# A minibinder for a molybdopterin synthase sulfur carrier subunit

The target is the sulfur carrier subunit of molybdopterin synthase from a Chloroflexota bacterium.

Target sequence: MKVRVLYFAQLAEIVGLREEIFDLEPGATTGLLFRRIGIDHPGVGELKGSLRLALNCQFVNDSEPLSDGDEFALIPPVSGG

Starting binder, 89 residues: PPSPAEQAERDRVMKQFETFMLQALEGPNLDPLMDFVRRRLRADGVPVDDDESDDELVDAFKEVQLDDPEEQKGYKRQFETAKRIVKNQ

A model of the two together, with the target as the first chain:
């Protein structure tokens, strides 16, 4: 399944992209996706615990199931500006 | 093409936009972000109509500050997502 990841503010600078498509196994969660992101982009992984997560425009934790076509947003704290 | 000084100013403006967007995501609404957008449009000589929607204002703002359509598209998606997150709260 394909999930679109959005990188807000300084996360886009760390990644070099404002958005990215990940291909995931069925049954993947937001936590699994975040770990995949951290492997590809260690600077994002280092911010675990500081980031807010949103799935389809709703704040979620790292245990939310993903579906094909979902949008997953990573939102850093304001002071990281 | 913008001079290096103009590009630096546009970069500063876009970082301010991002900061206001992150602040809006803490709630309760988009008003500080939209106030910033209106102020910047007026400073750039773009007329601001009281009847224009937030989407129309952000579209105009991005056209003034960004030359790259892919950057405009990326910021537009982030604004739409932020707007919906704030509404869902």

The site combines a hydrophobic patch, including target L6, F8, A9, F59, I75 and V78, with a charged border of target R4, E13, R18, E19 and E71. The binder meets it with helices 1 and 4.

All structures and outcomes here are computed predictions, not laboratory measurements. Each design makes two swaps in the incumbent, the best binder so far, and is compared with it. Swap positions always refer to the binder.

## The two contact helices and the chain between them

The first design swaps E to Y at position 18 and I to V at position 85, and comes out far behind in the prediction. Tyrosine still touches target A9 but loses the glutamate's salt bridge to target R18. The shorter valine keeps target C57 and F59 but no longer reaches A54. Binder K15 also loses its salt bridge to target E13. Either swap could be responsible, and the starting binder stays.

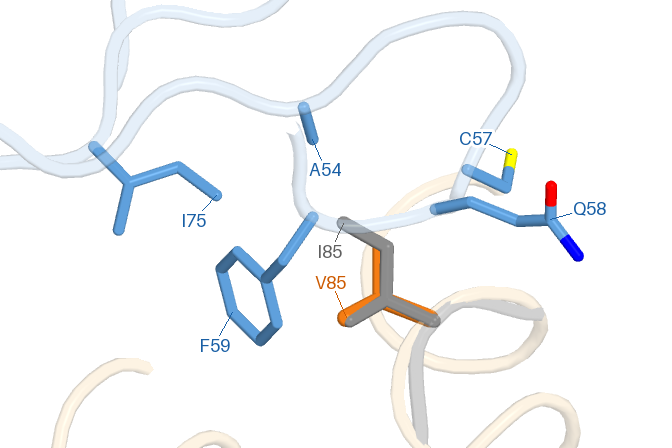
I to V at position 85 near target A54, C57 and F59, with the old side chain gray, the new one orange and target residues blue. Dashes in these pictures mark polar contacts in a single prediction; the discussion ignores those that don't recur across predictions.

Swapping D to G at position 51 and D to P at position 54 is predicted to be beneficial. Neither position touches the target consistently, before or after, so contacts do not explain the gain. Glycine may ease a turn in the loop, and proline may stiffen the start of helix 3. This design becomes the incumbent.

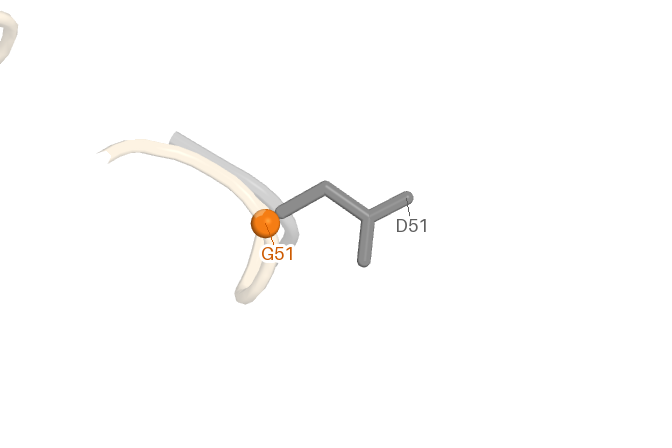
D to G at position 51, with no target residue close enough to draw.

## Along helix 4

I to V at position 85 returns, now with N to I at position 88, and is predicted to weaken binding greatly. The design cannot be placed reliably on the target. In the incumbent, binder N88 hydrogen-bonds to the backbone of target C57, which an isoleucine side chain cannot do. Valine 85 is common to this design and the first, making it suspect, though it is never tested alone.

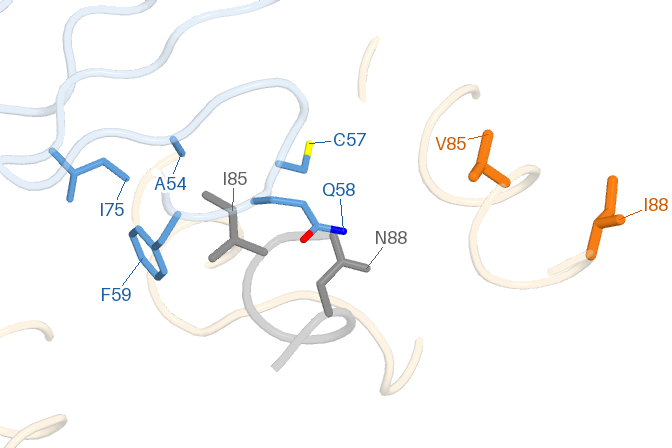
I to V at position 85 and N to I at position 88, overlaid on the earlier pose near target A54, C57, Q58 and F59.

The pairing of Q to E at position 78 with R to F at position 84 is predicted to be strongly deleterious. No dependable binding mode emerges. Binder Q78 normally lies against target F8 and R18 and hydrogen-bonds to the backbone of target Y7. Glutamate has a similar shape, but lacks the amide's donor group and brings charge to a hydrophobic surface. Phenylalanine may also fit poorly where arginine rests on target C57.

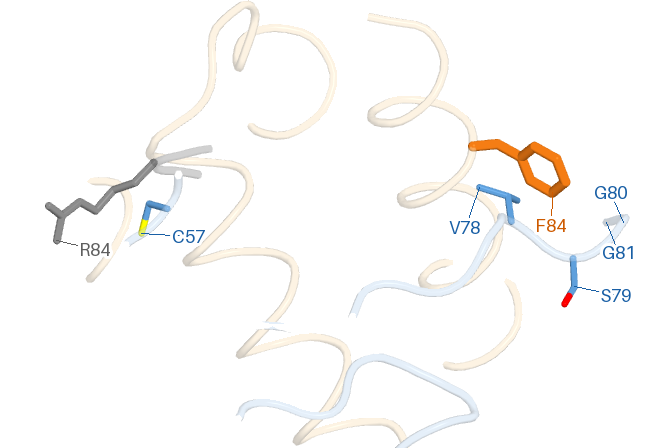
R to F at position 84, overlaid on the earlier pose near target C57 and V78 through G81.

With R to Q at position 40 and G to Q at position 74, the next design comes out ahead in the prediction. Position 40 stays clear of the target. Where glycine only grazed target R18, glutamine 74 hydrogen-bonds to it and rests against both R18 and E19. Binder E26 gains a hydrogen bond to the backbone of target V78, and binder E71 packs against target R18, while binder E18 gives up its salt bridge to that arginine.

Position 74 is the likelier source of the gain, since glutamine adds contact and suits a helix better than glycine. Both swaps pass into the new incumbent.

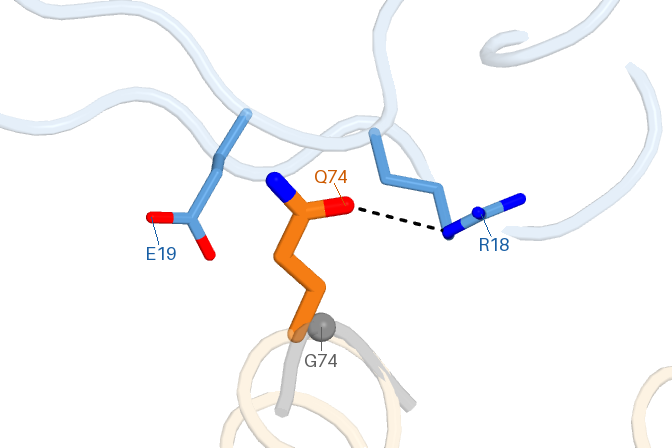
G to Q at position 74 beside target R18 and E19.

## Helix 1 and the outer surface

Changing E to A at position 18 and F to L at position 61 is expected to reduce affinity sharply. The binder's placement becomes uncertain. Alanine offers less surface to target A9 than glutamate does. Binder F61 makes no lasting target contact, but shrinking it could loosen the binder's own fold.

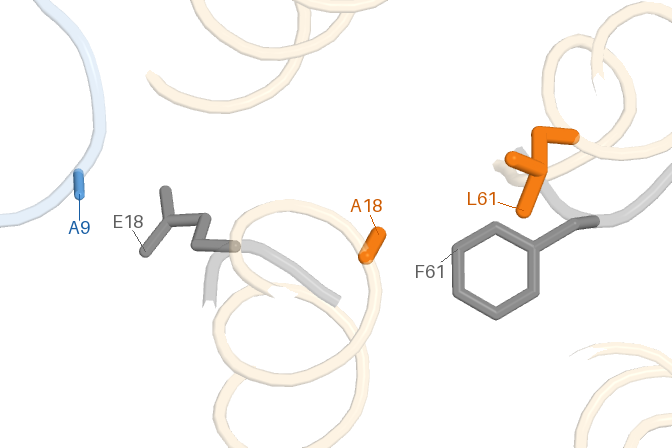
E to A at position 18 and F to L at position 61, overlaid on the earlier pose with target A9.

R to E at position 39, together with L to V at position 66, is predicted to be neutral. Both sit away from the target, which probably explains why even a charge reversal is tolerated. The hydrogen bond from binder E26 to target V78 disappears at no evident cost. The incumbent stays.

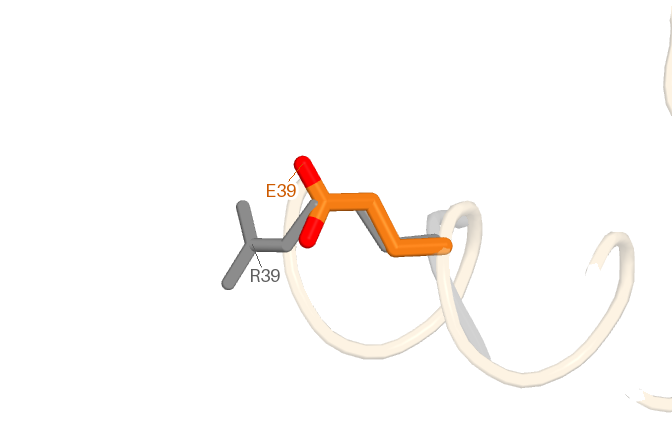
R to E at position 39, with no target residue within drawing range.

A design with E to Q at position 18 and L to Y at position 25 falls far behind in the prediction. It finds no convincing pose. Binder L25 normally nestles against target F8 and I75, where a larger ring with a polar hydroxyl may not fit. Glutamine removes the like-charge pairing of binder E18 with target E13, but any benefit is hidden in this combination.

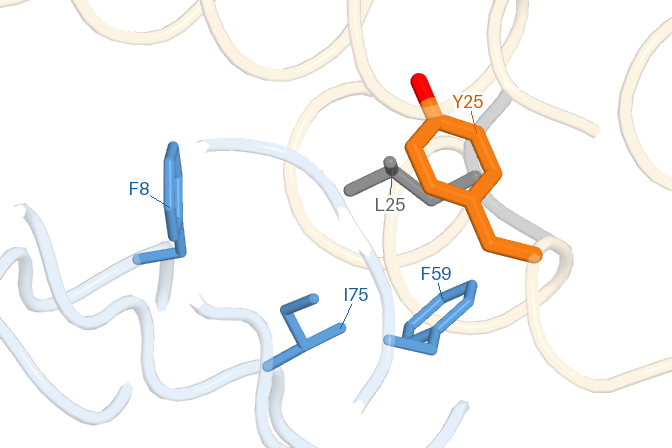
L to Y at position 25 near target F8, F59 and I75.

The swaps K to R at position 15 and K to A at position 73 are predicted to be harmless. Arginine does not keep the lysine's salt bridge to target E13, and position 73 has no regular partner either way. Binder E18 also no longer sits close to target E13, so lost attraction and lost repulsion may offset each other. Neither swap is kept.

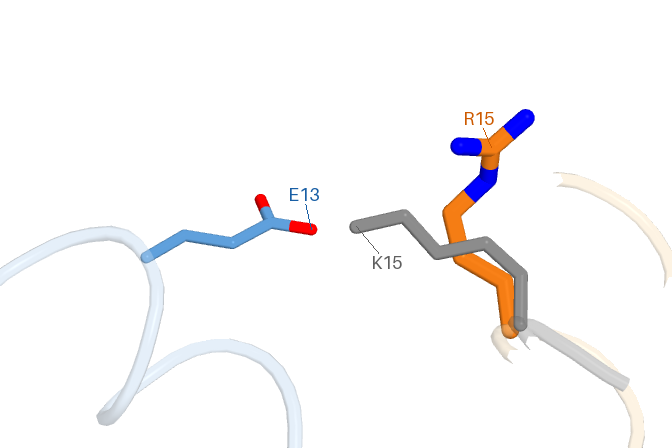
K to R at position 15 near target E13.

## Helix 4 against the target's strands

Combining E to K at position 80 with T to V at position 81 comes out level in the prediction. Position 80 does not engage the target. Valine 81, nearly threonine's shape, stays against target F8 and C57 but loses target L6 and the hydrogen bond to target E71. Binder N88 also lets go of target C57 and Q58. Shape thus seems to matter more at position 81 than the hydroxyl does. The incumbent is unchanged.

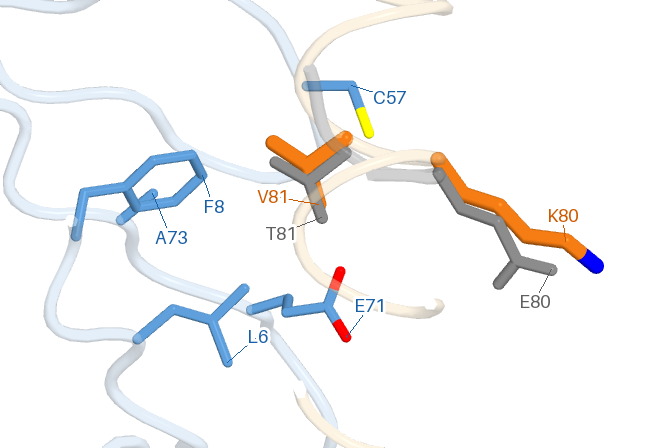
T to V at position 81 and E to K at position 80, with target L6, F8, C57 and E71.

R to L at position 77 and R to A at position 84 are together predicted to be very harmful. The complex has no trustworthy arrangement. Binder R77 lies across target R4 and L6 and forms a salt bridge with target E19; leucine retains hydrophobic bulk but cannot pair with the acid. Alanine, in turn, removes most of the side chain that meets target C57.

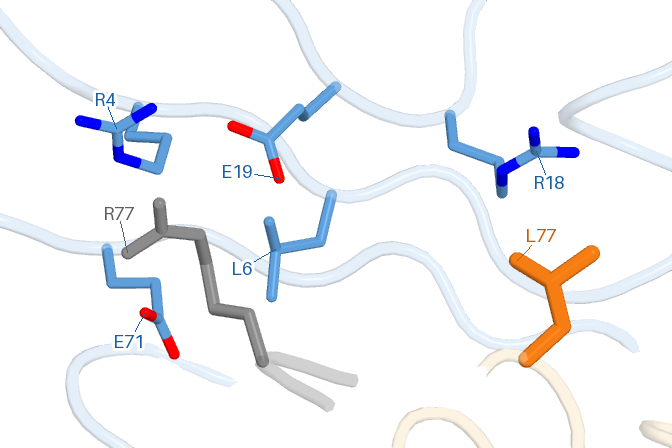
R to L at position 77, overlaid on the earlier pose near target R4, L6 and E19.

Next come Q to F at position 23 and T to E at position 81, which are expected to reduce affinity substantially. Phenylalanine touches target V78 as glutamine does. Glutamate 81 keeps the threonine's packing partners, reaches target A73 and hydrogen-bonds to the backbone of target C57. However, it replaces the hydrogen bond to target E71 with a close approach of negative charges. That repulsion, in hydrophobic surroundings, plausibly outweighs the added contacts.

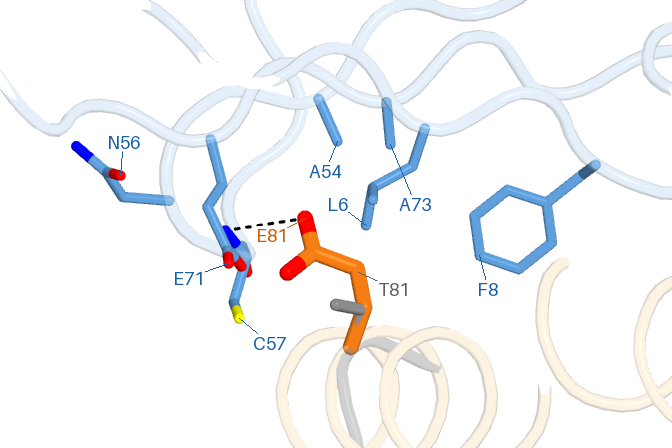
T to E at position 81 among target L6, F8, C57, E71 and A73.

Swapping Y to H at position 75 and T to N at position 81 is predicted to weaken binding severely. The binder no longer docks with any certainty. Binder Y75 lies against target R18 and hydrogen-bonds to it, a reach histidine may lack. Asparagine is more polar than threonine and differently branched, probably a poor match for target L6 and F8.

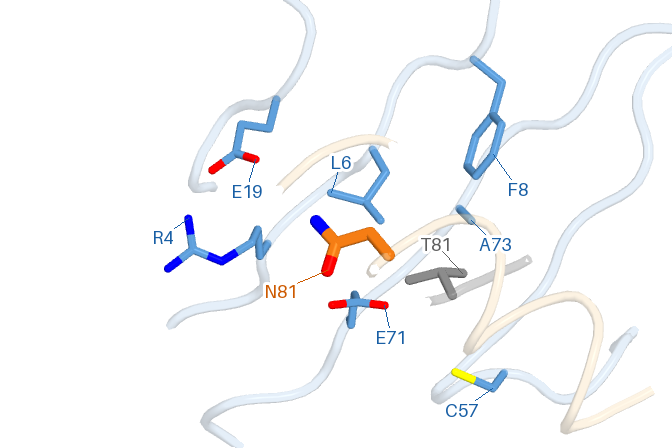
T to N at position 81, overlaid on the earlier pose near target L6, F8, C57 and E71.

## The rim and center of the contact face

G to D at position 27, paired with K to E at position 87, is predicted to be highly deleterious. Neither position holds a target contact before or after, although binder M21 loses target F8 and binder E71 packs less against target R18. The contacts offer no direct explanation; added negative charge or a shift in the helices might be involved.

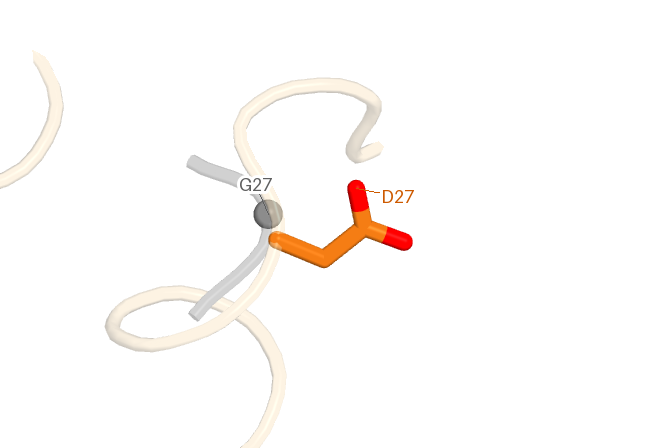
G to D at position 27, with no target residue near enough to show.

The design carrying L to I at position 25 and Q to S at position 78 comes out a long way behind in the prediction. Its position on the target is unresolved. Both original residues touch target F8. Isoleucine branches closer to the backbone than leucine, and serine is probably too short to reach the backbone of target Y7, so either could loosen this region.

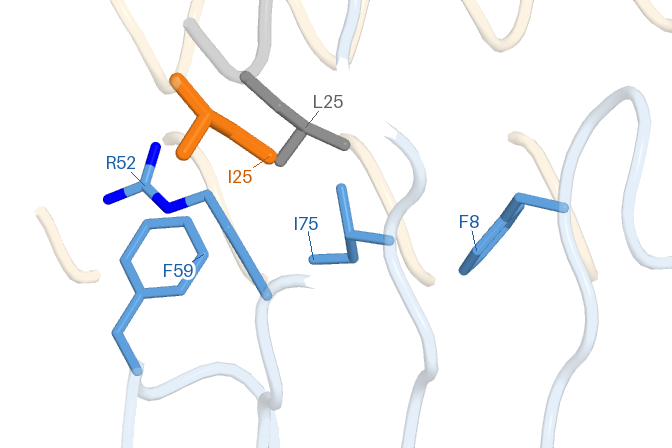
L to I at position 25 near target F8, F59 and I75.

For Y to P at position 75 with T to L at position 81, affinity is expected to drop steeply. No reliable complex forms in the prediction. Proline removes the tyrosine's interactions with target R18 and is likely to distort helix 4. Leucine may crowd a space that accommodates threonine or valine.

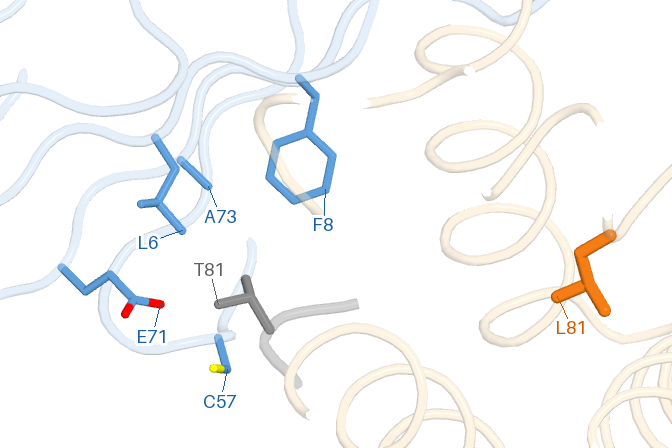
T to L at position 81, overlaid on the earlier pose among target L6, F8, C57 and E71.

Replacing Q with I at position 74 and R with K at position 84 is predicted to be markedly harmful. Isoleucine still touches target R18 and E19 but cannot hydrogen-bond to the arginine, while lysine keeps target C57. Binder R77 loses target L6, and binder T81 loses its hydrogen bond to target E71. A nonpolar branch between charged residues may unsettle this stretch of helix.

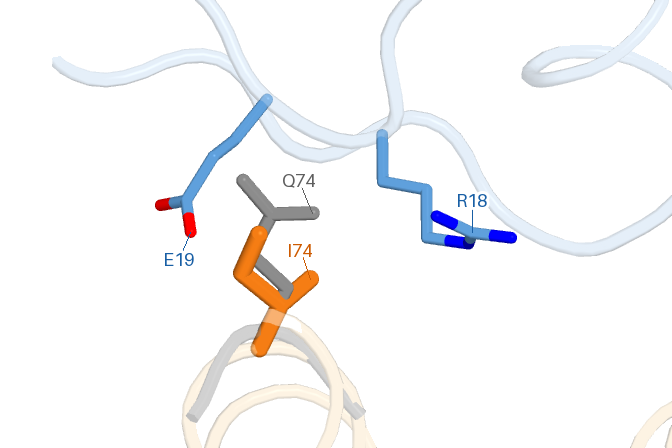
Q to I at position 74 beside target R18 and E19.

E to L at position 52 and Q to E at position 74 are predicted to weaken binding drastically. The pose is again uncertain. Glutamate 74 could in principle attract target R18, but it would also face target E19, and that repulsion may dominate. Binder E52, in a loop, makes no regular target contact, though leucine there could disturb the fold.

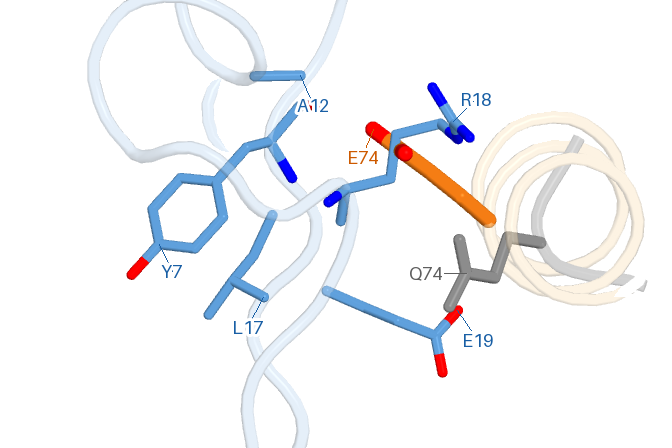
Q to E at position 74, overlaid on the earlier pose near target R18 and E19.

## What this target wants from a binder

The best design carries R to Q at position 40, D to G at position 51, D to P at position 54 and G to Q at position 74. It comes out far ahead of the start in the prediction, with a confidently modelled interface.

Final sequence: PPSPAEQAERDRVMKQFETFMLQALEGPNLDPLMDFVRRQLRADGVPVDDGESPDELVDAFKEVQLDDPEEQKQYKRQFETAKRIVKNQ

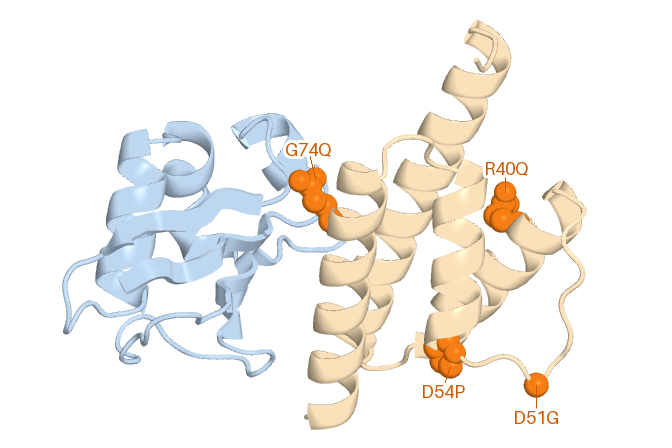
The final complex, with the target pale blue, the binder pale orange and side chains that differ from the start as orange spheres.

The predictions favor hydrophobic side chains at binder M21, L22 and L25 around target F8, and at binder I85 against target C57 and F59. They favor neutral amides at binder Q74 and Q78, for target R18 and the Y7 backbone, and a small branched residue, threonine or valine, at position 81. At the charged border, binder E71 and Y75 engage target R18, and binder R77 pairs with target E19. Binder E18, R84 and N88 also appear worth keeping.

The predictions disfavor acids at binder positions 74, 78 and 81, reshaping L25, shortening I85 and stripping polar groups from the border. Because the swaps come in pairs, each single-position preference remains an inference.